# Editing a minibinder against an NADH dehydrogenase assembly factor

The target is NADH dehydrogenase [ubiquinone] 1 alpha subcomplex assembly factor 3, from Hyphomicrobiales.

Target sequence: MAERPSTPFLPRQVPVGGYSERFFHFAGMSHDGSLLALPSGMSAWPVESFSALTTSDLAPVIAEARAFDLLILGTGRDPAHLPERMKVALRNAGIRFELMPTPAAASTYNILLGEGRPVAAALIAF

Starting binder: SNNYPIVEIEAAGLRVFVQVIEDDKERIRIRQFSENEPGESLNLLVPKADMEKFLDSQGVKTEGMDAAKLAATFIKHKLDYLAAQ

The two are predicted to dock like this:
Amino acid sequence: MAERPSTPFLPRQVPVGGYSERFFHFAGMSHDGSLLALPSGMSAWPVESFSALTTSDLAPVIAEARAFDLLILGTGRDPAHLPERMKVALRNAGIRFELMPTPAAASTYNILLGEGRPVAAALIAF
Amino acid sequence: SNNYPIVEIEAAGLRVFVQVIEDDKERIRIRQFSENEPGESLNLLVPKADMEKFLDSQGVKTEGMDAAKLAATFIKHKLDYLAAQ
């Protein structure tokens, strides 16, 4: 089945200027909740926590796999590991990925974006 | 049941729905969503001063706007601005 990417809130990626208390700050606004920063733009990610993440939640990321060469996955407050089935789904899509706590993930995404690297971020709010 | 209507706008070539969820002295909480994503929405918190400053930079006067009009106008112009970059 073809995946359905979320309609982006912003039609382009922008730096995430800050993160505090479940809010991601970007473009003069603060989003309350988990966030996708995909090549198509910034959008809400309806994932409440890393432990609630499912393989189907990765579908929007996988849909854009040809547009970036590294996924930064923010795991919330603490470091975490992906279940093997999710690692397999990402590998089958050809996606390289790095996991790290969400504040570090946002900072890493900003650095890579500023260097002009084709990057995606999927950031769990905590 | 809330006090603010859902406002439909067209911005950056998209149909976008904007609803004020909370309006306090300094900030407005805005839910932004598309028709194709029930339950998937951005939940934005934006200082009123920032909305007014941005709209002023775009030549849009905000005097007399209520919260719903201010939020919808801000989202429309912000999206159009970002799309034009």
């Amino acid at each position: 089945m073809a995946e359905r990417p979320s309609t982006p809130f912003l039609p382009r990626q922008v730096p995430v200027g800050g993160y505090s208390e479940r809010f991601f700050h970007f473009a003069g606004m603060s989003h309350d909740g988990s966030l996708l920063a995909l090549p198509s733009g910034m959008s809400a990610w309806p994932v409440e926590s890393f432990s609630a993440l499912t393989t189907s939640d990765l579908a929007p990321v996988i849909a854009e796999a040809r547009a970036f060469d590294l996924l930064i996955l923010g795991t919330g407050r603490d470091p975490a590991h992906l279940p093997e089935r999710m690692k397999v789904a990402l590998r089958n899509a050809g996606i390289r990925f790095e996991l790290m706590p969400t504040p570090a993930a946002a900072s890493t995404y900003n650095i890579l974006l500023g260097e002009g690297r084709p990057v995606a971020a999927a950031l769990i709010a905590f | 049941s809330n006090n603010y209507p859902i406002v439909e706008i067209e911005a950056a070539g998209l149909r976008v729905f904007v609803q004020v969820i909370e309006d306090d002295k300094e900030r407005i909480r805005i839910r932004q969503f598309s028709e194709n994503e029930p339950g998937e929405s951005l939940n934005l918190l934006v200082p009123k001063a920032d909305m007014e400053k941005f709209l002023d930079s775009q030549g849009v006067k905000t005097e007399g706007m209520d919260a719903a009009k201010l939020a919808a106008t801000f989202i429309k112009h912000k999206l159009d601005y970002l799309a034009a970059q």

All structures and outcomes here come from computational predictions of the binding interface, not from measurements.

## Round 1: E37I/L82N

The E37I/L82N variant's predicted interaction loses strength against the starting binder, which remains the parent sequence. The binder's loop residue Glu37 becomes hydrophobic, and Leu82 in helix 2 becomes polar. Neither design can be placed reliably on the target, so contacts offer no explanation.

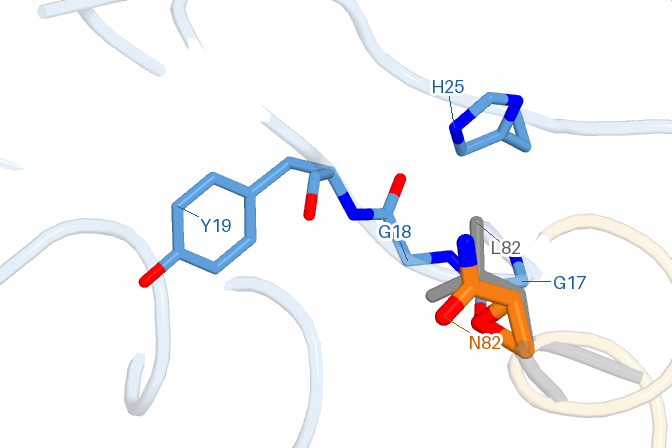
L82N near target Gly17, Tyr19 and His25, with the old binder overlaid on the new pose (old side chain gray, new orange, target blue). Throughout, dashed lines are the polar contacts of just the one model drawn; the description keeps to bonds found in a majority of the models.

## Round 2: E37L/L45Y/K78R

The computed verdict on E37L/L45Y/K78R is destabilizing for binding. The binder loses a loop charge, gains a ring in strand 4 and swaps basic residues in helix 2. Its placement stays uncertain, leaving the cause open.

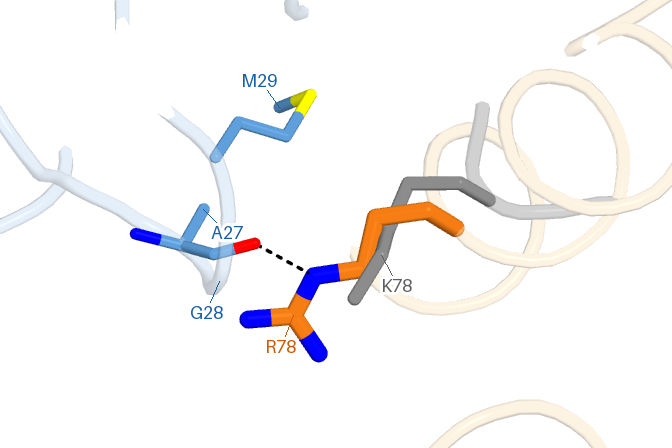
K78R beside target Ala27, Gly28 and Met29.

## Round 3: L14F/E40N

With L14F/E40N, the binder is predicted to bind more readily, and both edits enter the parent sequence. A credible pose emerges, with Phe14 in binder strand 2 against target Pro5, and Asn40 in strand 4 against target Pro46. Aromatic rings suit proline, and a neutral amide is easier to bury than a charge, so either edit could be helping.

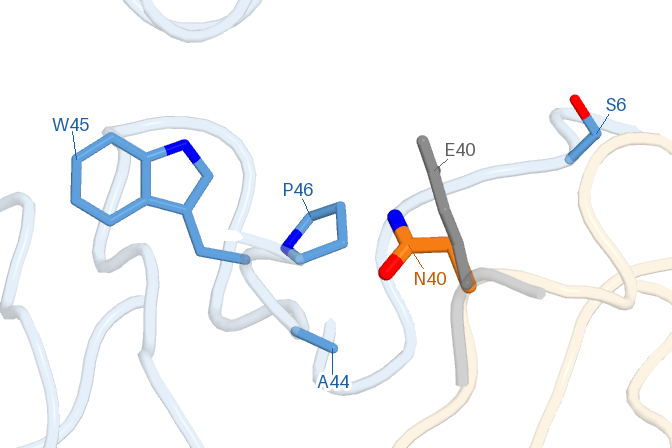
E40N with target Ser6, Ala44, Trp45 and Pro46.

## Round 4: R29H/L42F/K78L

After R29H/L42F/K78L, affinity is expected to decrease. In the parent sequence, Arg29 forms a salt bridge with target Asp32, Leu42 nestles among target Phe9, His31, Ser43 and Ala44, and Lys78 hydrogen-bonds to the backbone of target Ala27. The variant has no dependable pose. Phenylalanine may crowd its site, and leucine cannot supply lysine's side-chain bond.

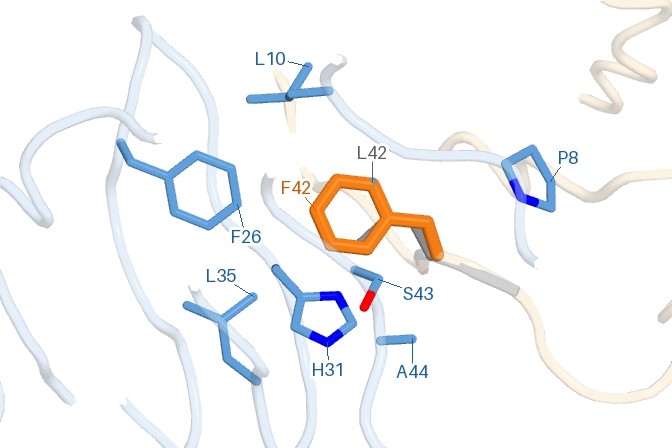
L42F among target Leu10, Phe26, His31 and Ser43.

## Round 5: L44F/L45N/A83V

Predicted binding moves downward with L44F/L45N/A83V. In strand 4 of the parent sequence, Leu44 meets target Met29 and His31, while Leu45 rests on target Phe23 and bonds backbone to backbone with target Ser30. Binder Ala83 grazes target Pro11. The variant's placement is unclear, perhaps because the strand fits less well.

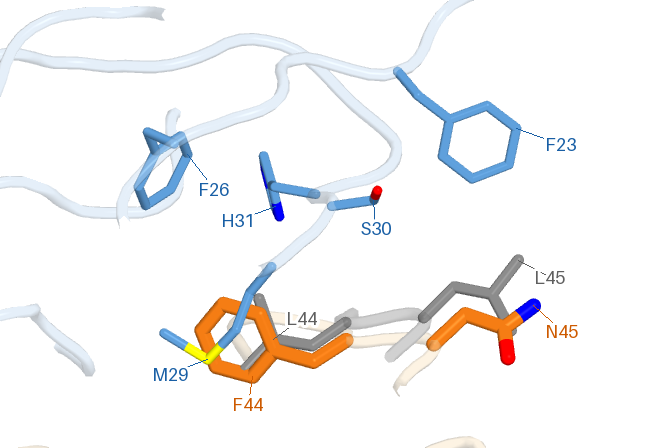
L44F/L45N with target Phe23, Met29, Ser30 and His31.

## Round 6: E37Y/N40I/L44I

The modelled interaction of E37Y/N40I/L44I is weaker than that of the parent sequence. Binder Glu37 brushes target Thr7 before the edits, and Asn40 and Leu44 meet target Pro46 and Met29, respectively. No contacts can be trusted afterward. Isoleucine branches close to the backbone, which might disturb packing along strand 4.

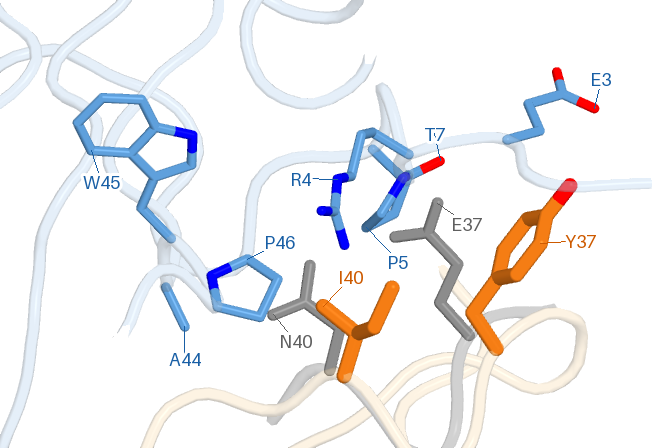
N40I/E37Y near target Pro5, Thr7, Trp45 and Pro46.

## Round 7: R29M/N43D/Q85A

R29M/N43D/Q85A is computed to destabilize binding. In the parent sequence, Asn43 bonds through its backbone to target His31 and Asp32, and Gln85 lies against target Arg12. The variant finds no clear position. Adding an acid beside target Asp32 while removing its partner, binder Arg29, plausibly creates repulsion.

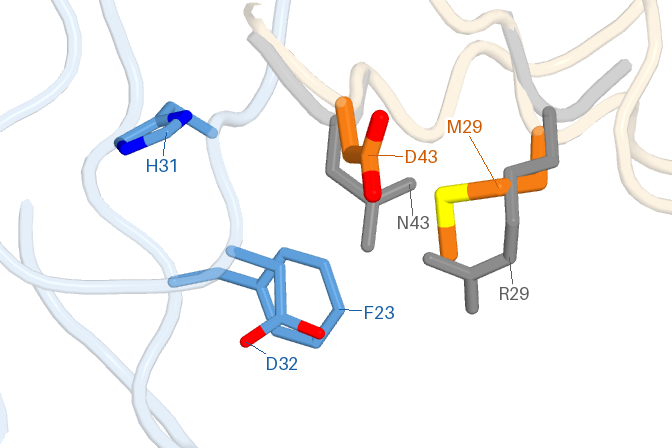
N43D/R29M with target Phe23, His31 and Asp32.

## Round 8: F14Y/L42Y

Carrying F14Y/L42Y, the binder is predicted to engage the target less readily. Tyrosines replace the phenylalanine on target Pro5 and the leucine beside target Phe9 and His31, and the pose becomes doubtful. Both rings tried at binder position 42 accompany losses, suggesting limited room, though neither is tested alone.

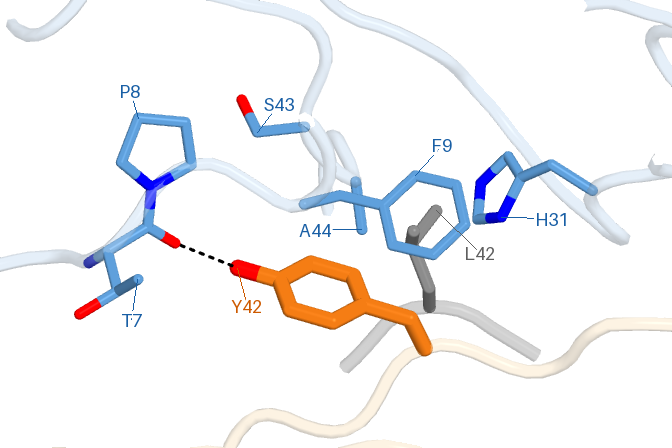
L42Y among target Phe9, His31, Ser43 and Ala44.

## Round 9: N36R/S41Q/V46H

With N36R/S41Q/V46H, expected affinity falls. Beforehand, binder Asn36 contacts target Ser6, Ser41 skims target His31 and Ala44, and Val46 leans on target Met29. All three replacements are larger, and one makes a hydrophobic contact more polar, which may explain why no convincing pose remains.

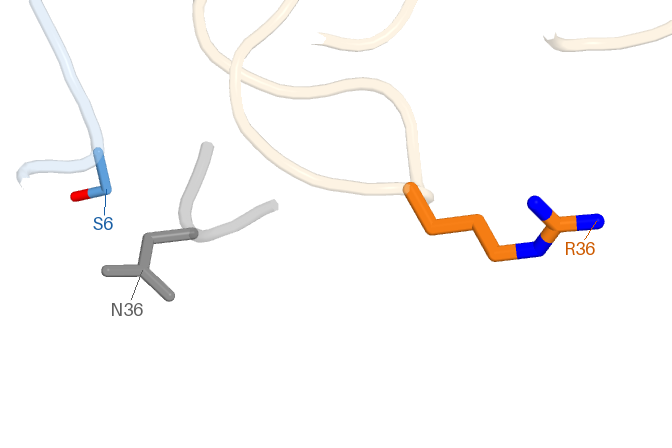
N36R near target Ser6, with the variant overlaid on the earlier pose.

## Round 10: F14W/R29H/L45I

Predicted binding stays about level with F14W/R29H/L45I, and the parent sequence is retained. Binder Trp14 reaches target Thr7, Pro8 and Pro11 in place of Pro5. Binder His29 and Ile45 hold no steady contacts, and Leu44 loses target His31. The larger ring may offset the lost salt bridge and strand contacts.

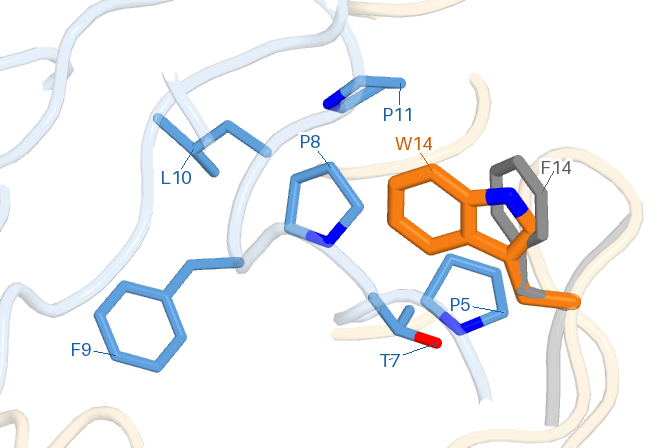
F14W with target Pro5, Thr7, Pro8 and Pro11.

## Round 11: F14L/I21L/E35A

The predicted interaction of F14L/I21L/E35A gains greatly in strength, making this the parent sequence. The binder's restored Leu14 gives up target Pro5 and only grazes target Arg4. Binder positions 21 and 35, in strands 2 and 3, lack steady target contacts before and after. Contacts do not explain the gain, but Phe14 is evidently dispensable here.

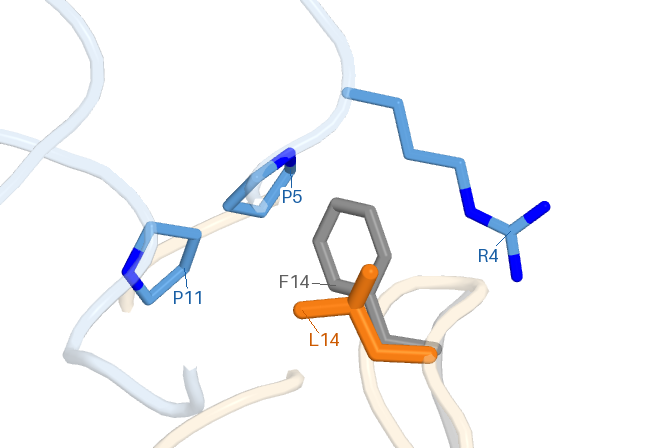
F14L near target Arg4, Pro5 and Pro11.

## Round 12: S34R/N36S/K78H

The computed verdict on S34R/N36S/K78H is strongly destabilizing for binding. Ser34 and Asn36 of the parent sequence lightly touch target Ser6, while Lys78 bonds to target Ala27. The variant cannot be placed reliably. Arginine may crowd binder strand 3, or histidine may fall short of the target backbone.

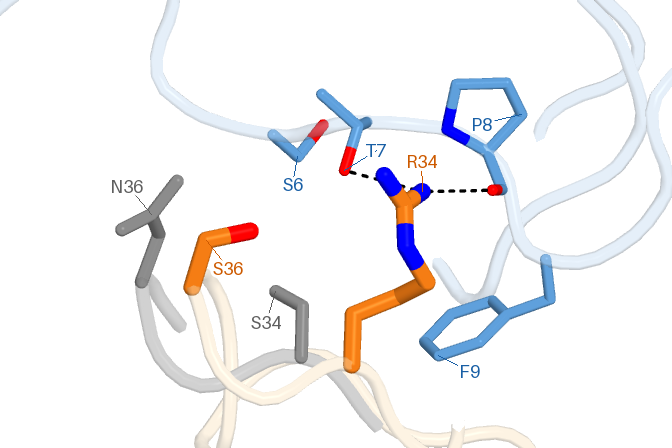
S34R/N36S beside target Ser6, Thr7, Pro8 and Phe9.

## Round 13: E37G/L82R

With E37G/L82R, the binder is predicted to bind far less readily. Before the edits, binder Glu37 rests against target Thr7, and Leu82 against target Leu10 and Pro11. Afterward the pose is uncertain. A charge probably suits that nonpolar patch poorly, and glycine may loosen the loop.

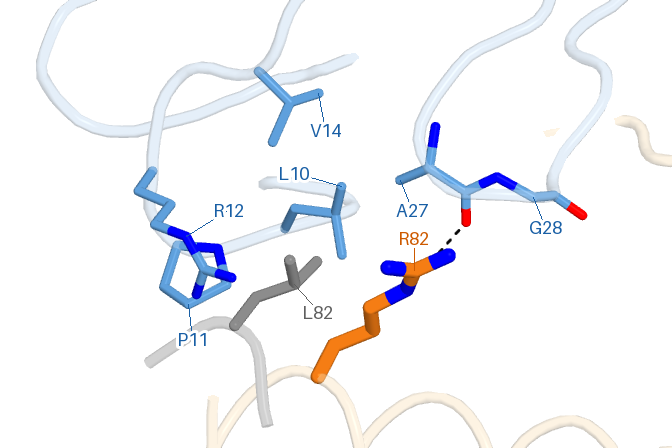
L82R near target Leu10, Pro11 and Arg12.

## Round 14: S41Y/N43H/A83I

After S41Y/N43H/A83I, affinity is expected to drop sharply. Binder Ser41, which skims target His31 and Ala44, and Ala83, which skims target Pro11, both grow much bulkier. A ring also replaces binder Asn43 beside target Asp32. Crowding is plausible, but there is no trustworthy pose to confirm it.

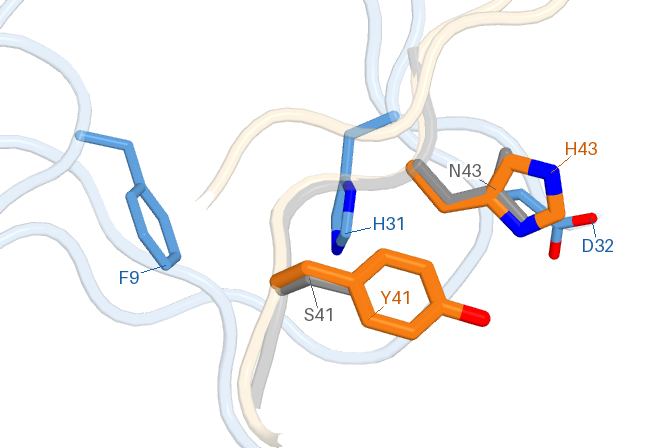
N43H/S41Y with target Phe9, His31 and Asp32.

## Round 15: Q32F/F33K/N40G

Modelled binding heads steeply downward with Q32F/F33K/N40G. In the parent sequence, Gln32 brushes target Phe9, Phe33 has no steady partner, and Asn40 lightly meets target Thr7 and Ala44 through Pro46. The variant's placement is unresolved. Glycine may weaken strand 4, or losing Phe33 may unsettle the binder's fold.

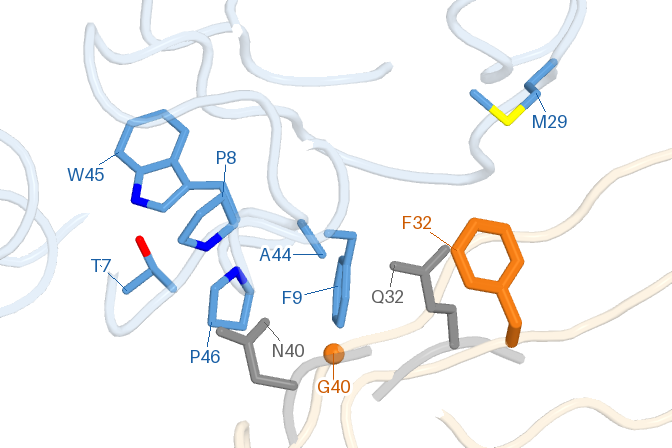
N40G/Q32F near target Thr7, Phe9, Ala44 and Pro46.

## Round 16: E22K/F33H/P38F

E22K/F33H/P38F makes a much stronger predicted interaction and becomes the parent sequence. None of the replaced residues holds a steady target contact. Now the binder's loop residue Phe38 covers target Ala59, Pro60 and Ala63, and His33 bonds through its backbone to target Ser6, while Lys22 stays unengaged.

The pose shifts, adding hydrogen bonds from binder Gln32 and Ser34 to target Thr7 and Ser6, respectively. Some packing is lost, as is the salt bridge from binder Arg29. Burying a ring on a nonpolar patch may help, but its contribution is not isolated.

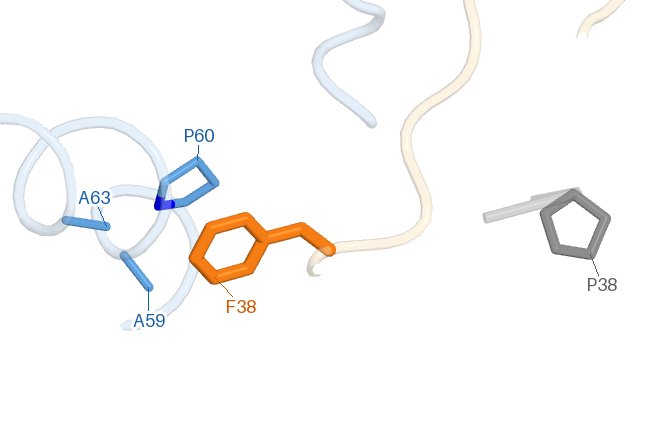
P38F with target Ala59, Pro60 and Ala63, the old binder overlaid on the new pose.

## Round 17: I28G/Q32F/D56E

I28G/Q32F/D56E is computed to be strongly stabilizing for binding, and all three edits carry forward. Binder Gln32's hydrogen bonds to target Ser6, Thr7 and Phe9 disappear, and none of the new residues steadily contacts the target.

The benefit may be indirect, since the pose shifts again. Binder Val16 and Ser34 meet target Phe9 in place of Leu14, Arg31 forms a salt bridge with target Asp32, and Phe38 leaves target Ala59. Q32F also features in round 15's loss, so the surrounding sequence matters.

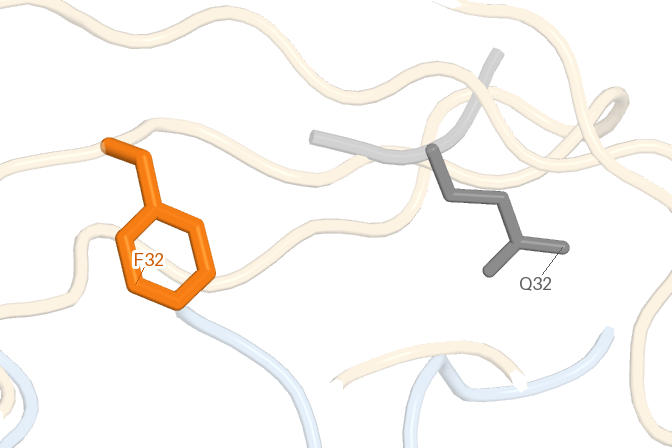
Q32F, with the old binder overlaid on the new pose and no target residue close enough to draw.

## Round 18: R31D/N36D/K78Q

With R31D/N36D/K78Q, the binder is predicted to bind much less readily. Binder Asp31 loses the salt bridge to target Asp32 and may repel it. Binder Asp36, lacking asparagine's donor group, loses the hydrogen bonds to the target backbone at Thr7 and Pro8, and binder Phe38 slips off target Thr7. Binder Gln78 keeps the bond to target Ala27, making the two acids the likelier causes.

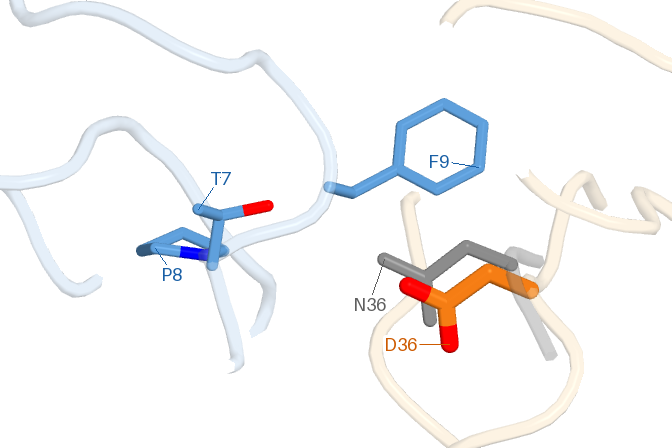
N36D beside target Thr7, Pro8 and Phe9.

## The final design: I21L/E22K/I28G/Q32F/F33H/E35A/P38F/E40N/D56E

The best design comes from round 17, with a confidently modelled interface and far better predicted binding than the start.

Final binder: SNNYPIVEIEAAGLRVFVQVLKDDKERGRIRFHSANEFGNSLNLLVPKADMEKFLESQGVKTEGMDAAKLAATFIKHKLDYLAAQ

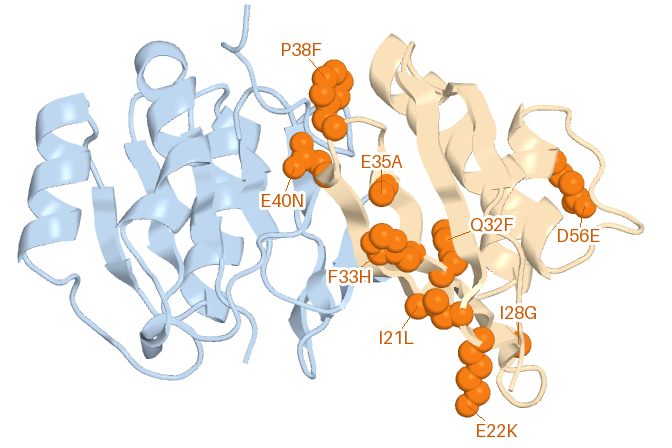
The whole complex, with the target pale blue, the binder pale orange and side chains that differ from the start as orange spheres.

## What this target wants

The predictions favor a binder whose strand 4 pairs with the target backbone, joining binder Ser41, Asn43 and Leu45 to target Ala44, Asp32 and Ser30, respectively. Medium-sized aliphatic side chains suit this strand: Leu42 among target Phe9, Leu10 and Phe26, Leu44 and Val46 on target Met29, and Leu45 on target Phe23.

They also favor hydrophobic cover for the target's Phe9 to Pro11 stretch, supplied by binder Val16, Ile75, Leu79, Leu82 and Ala83, with Phe38 against target Ser6 and Thr7. Hydrogen-bond donors at binder positions 36, 40 and 78 meet the target backbone. Binder Arg31 complements target Asp32, although rounds 10 and 16 suggest that a salt bridge there can be traded for other contacts.

Since edits always come in groups, the cautions are inferences. The predictions disfavor acids facing target Asp32 or at binder position 36, aromatic rings at binder position 42, and polar or charged replacements for binder Leu82.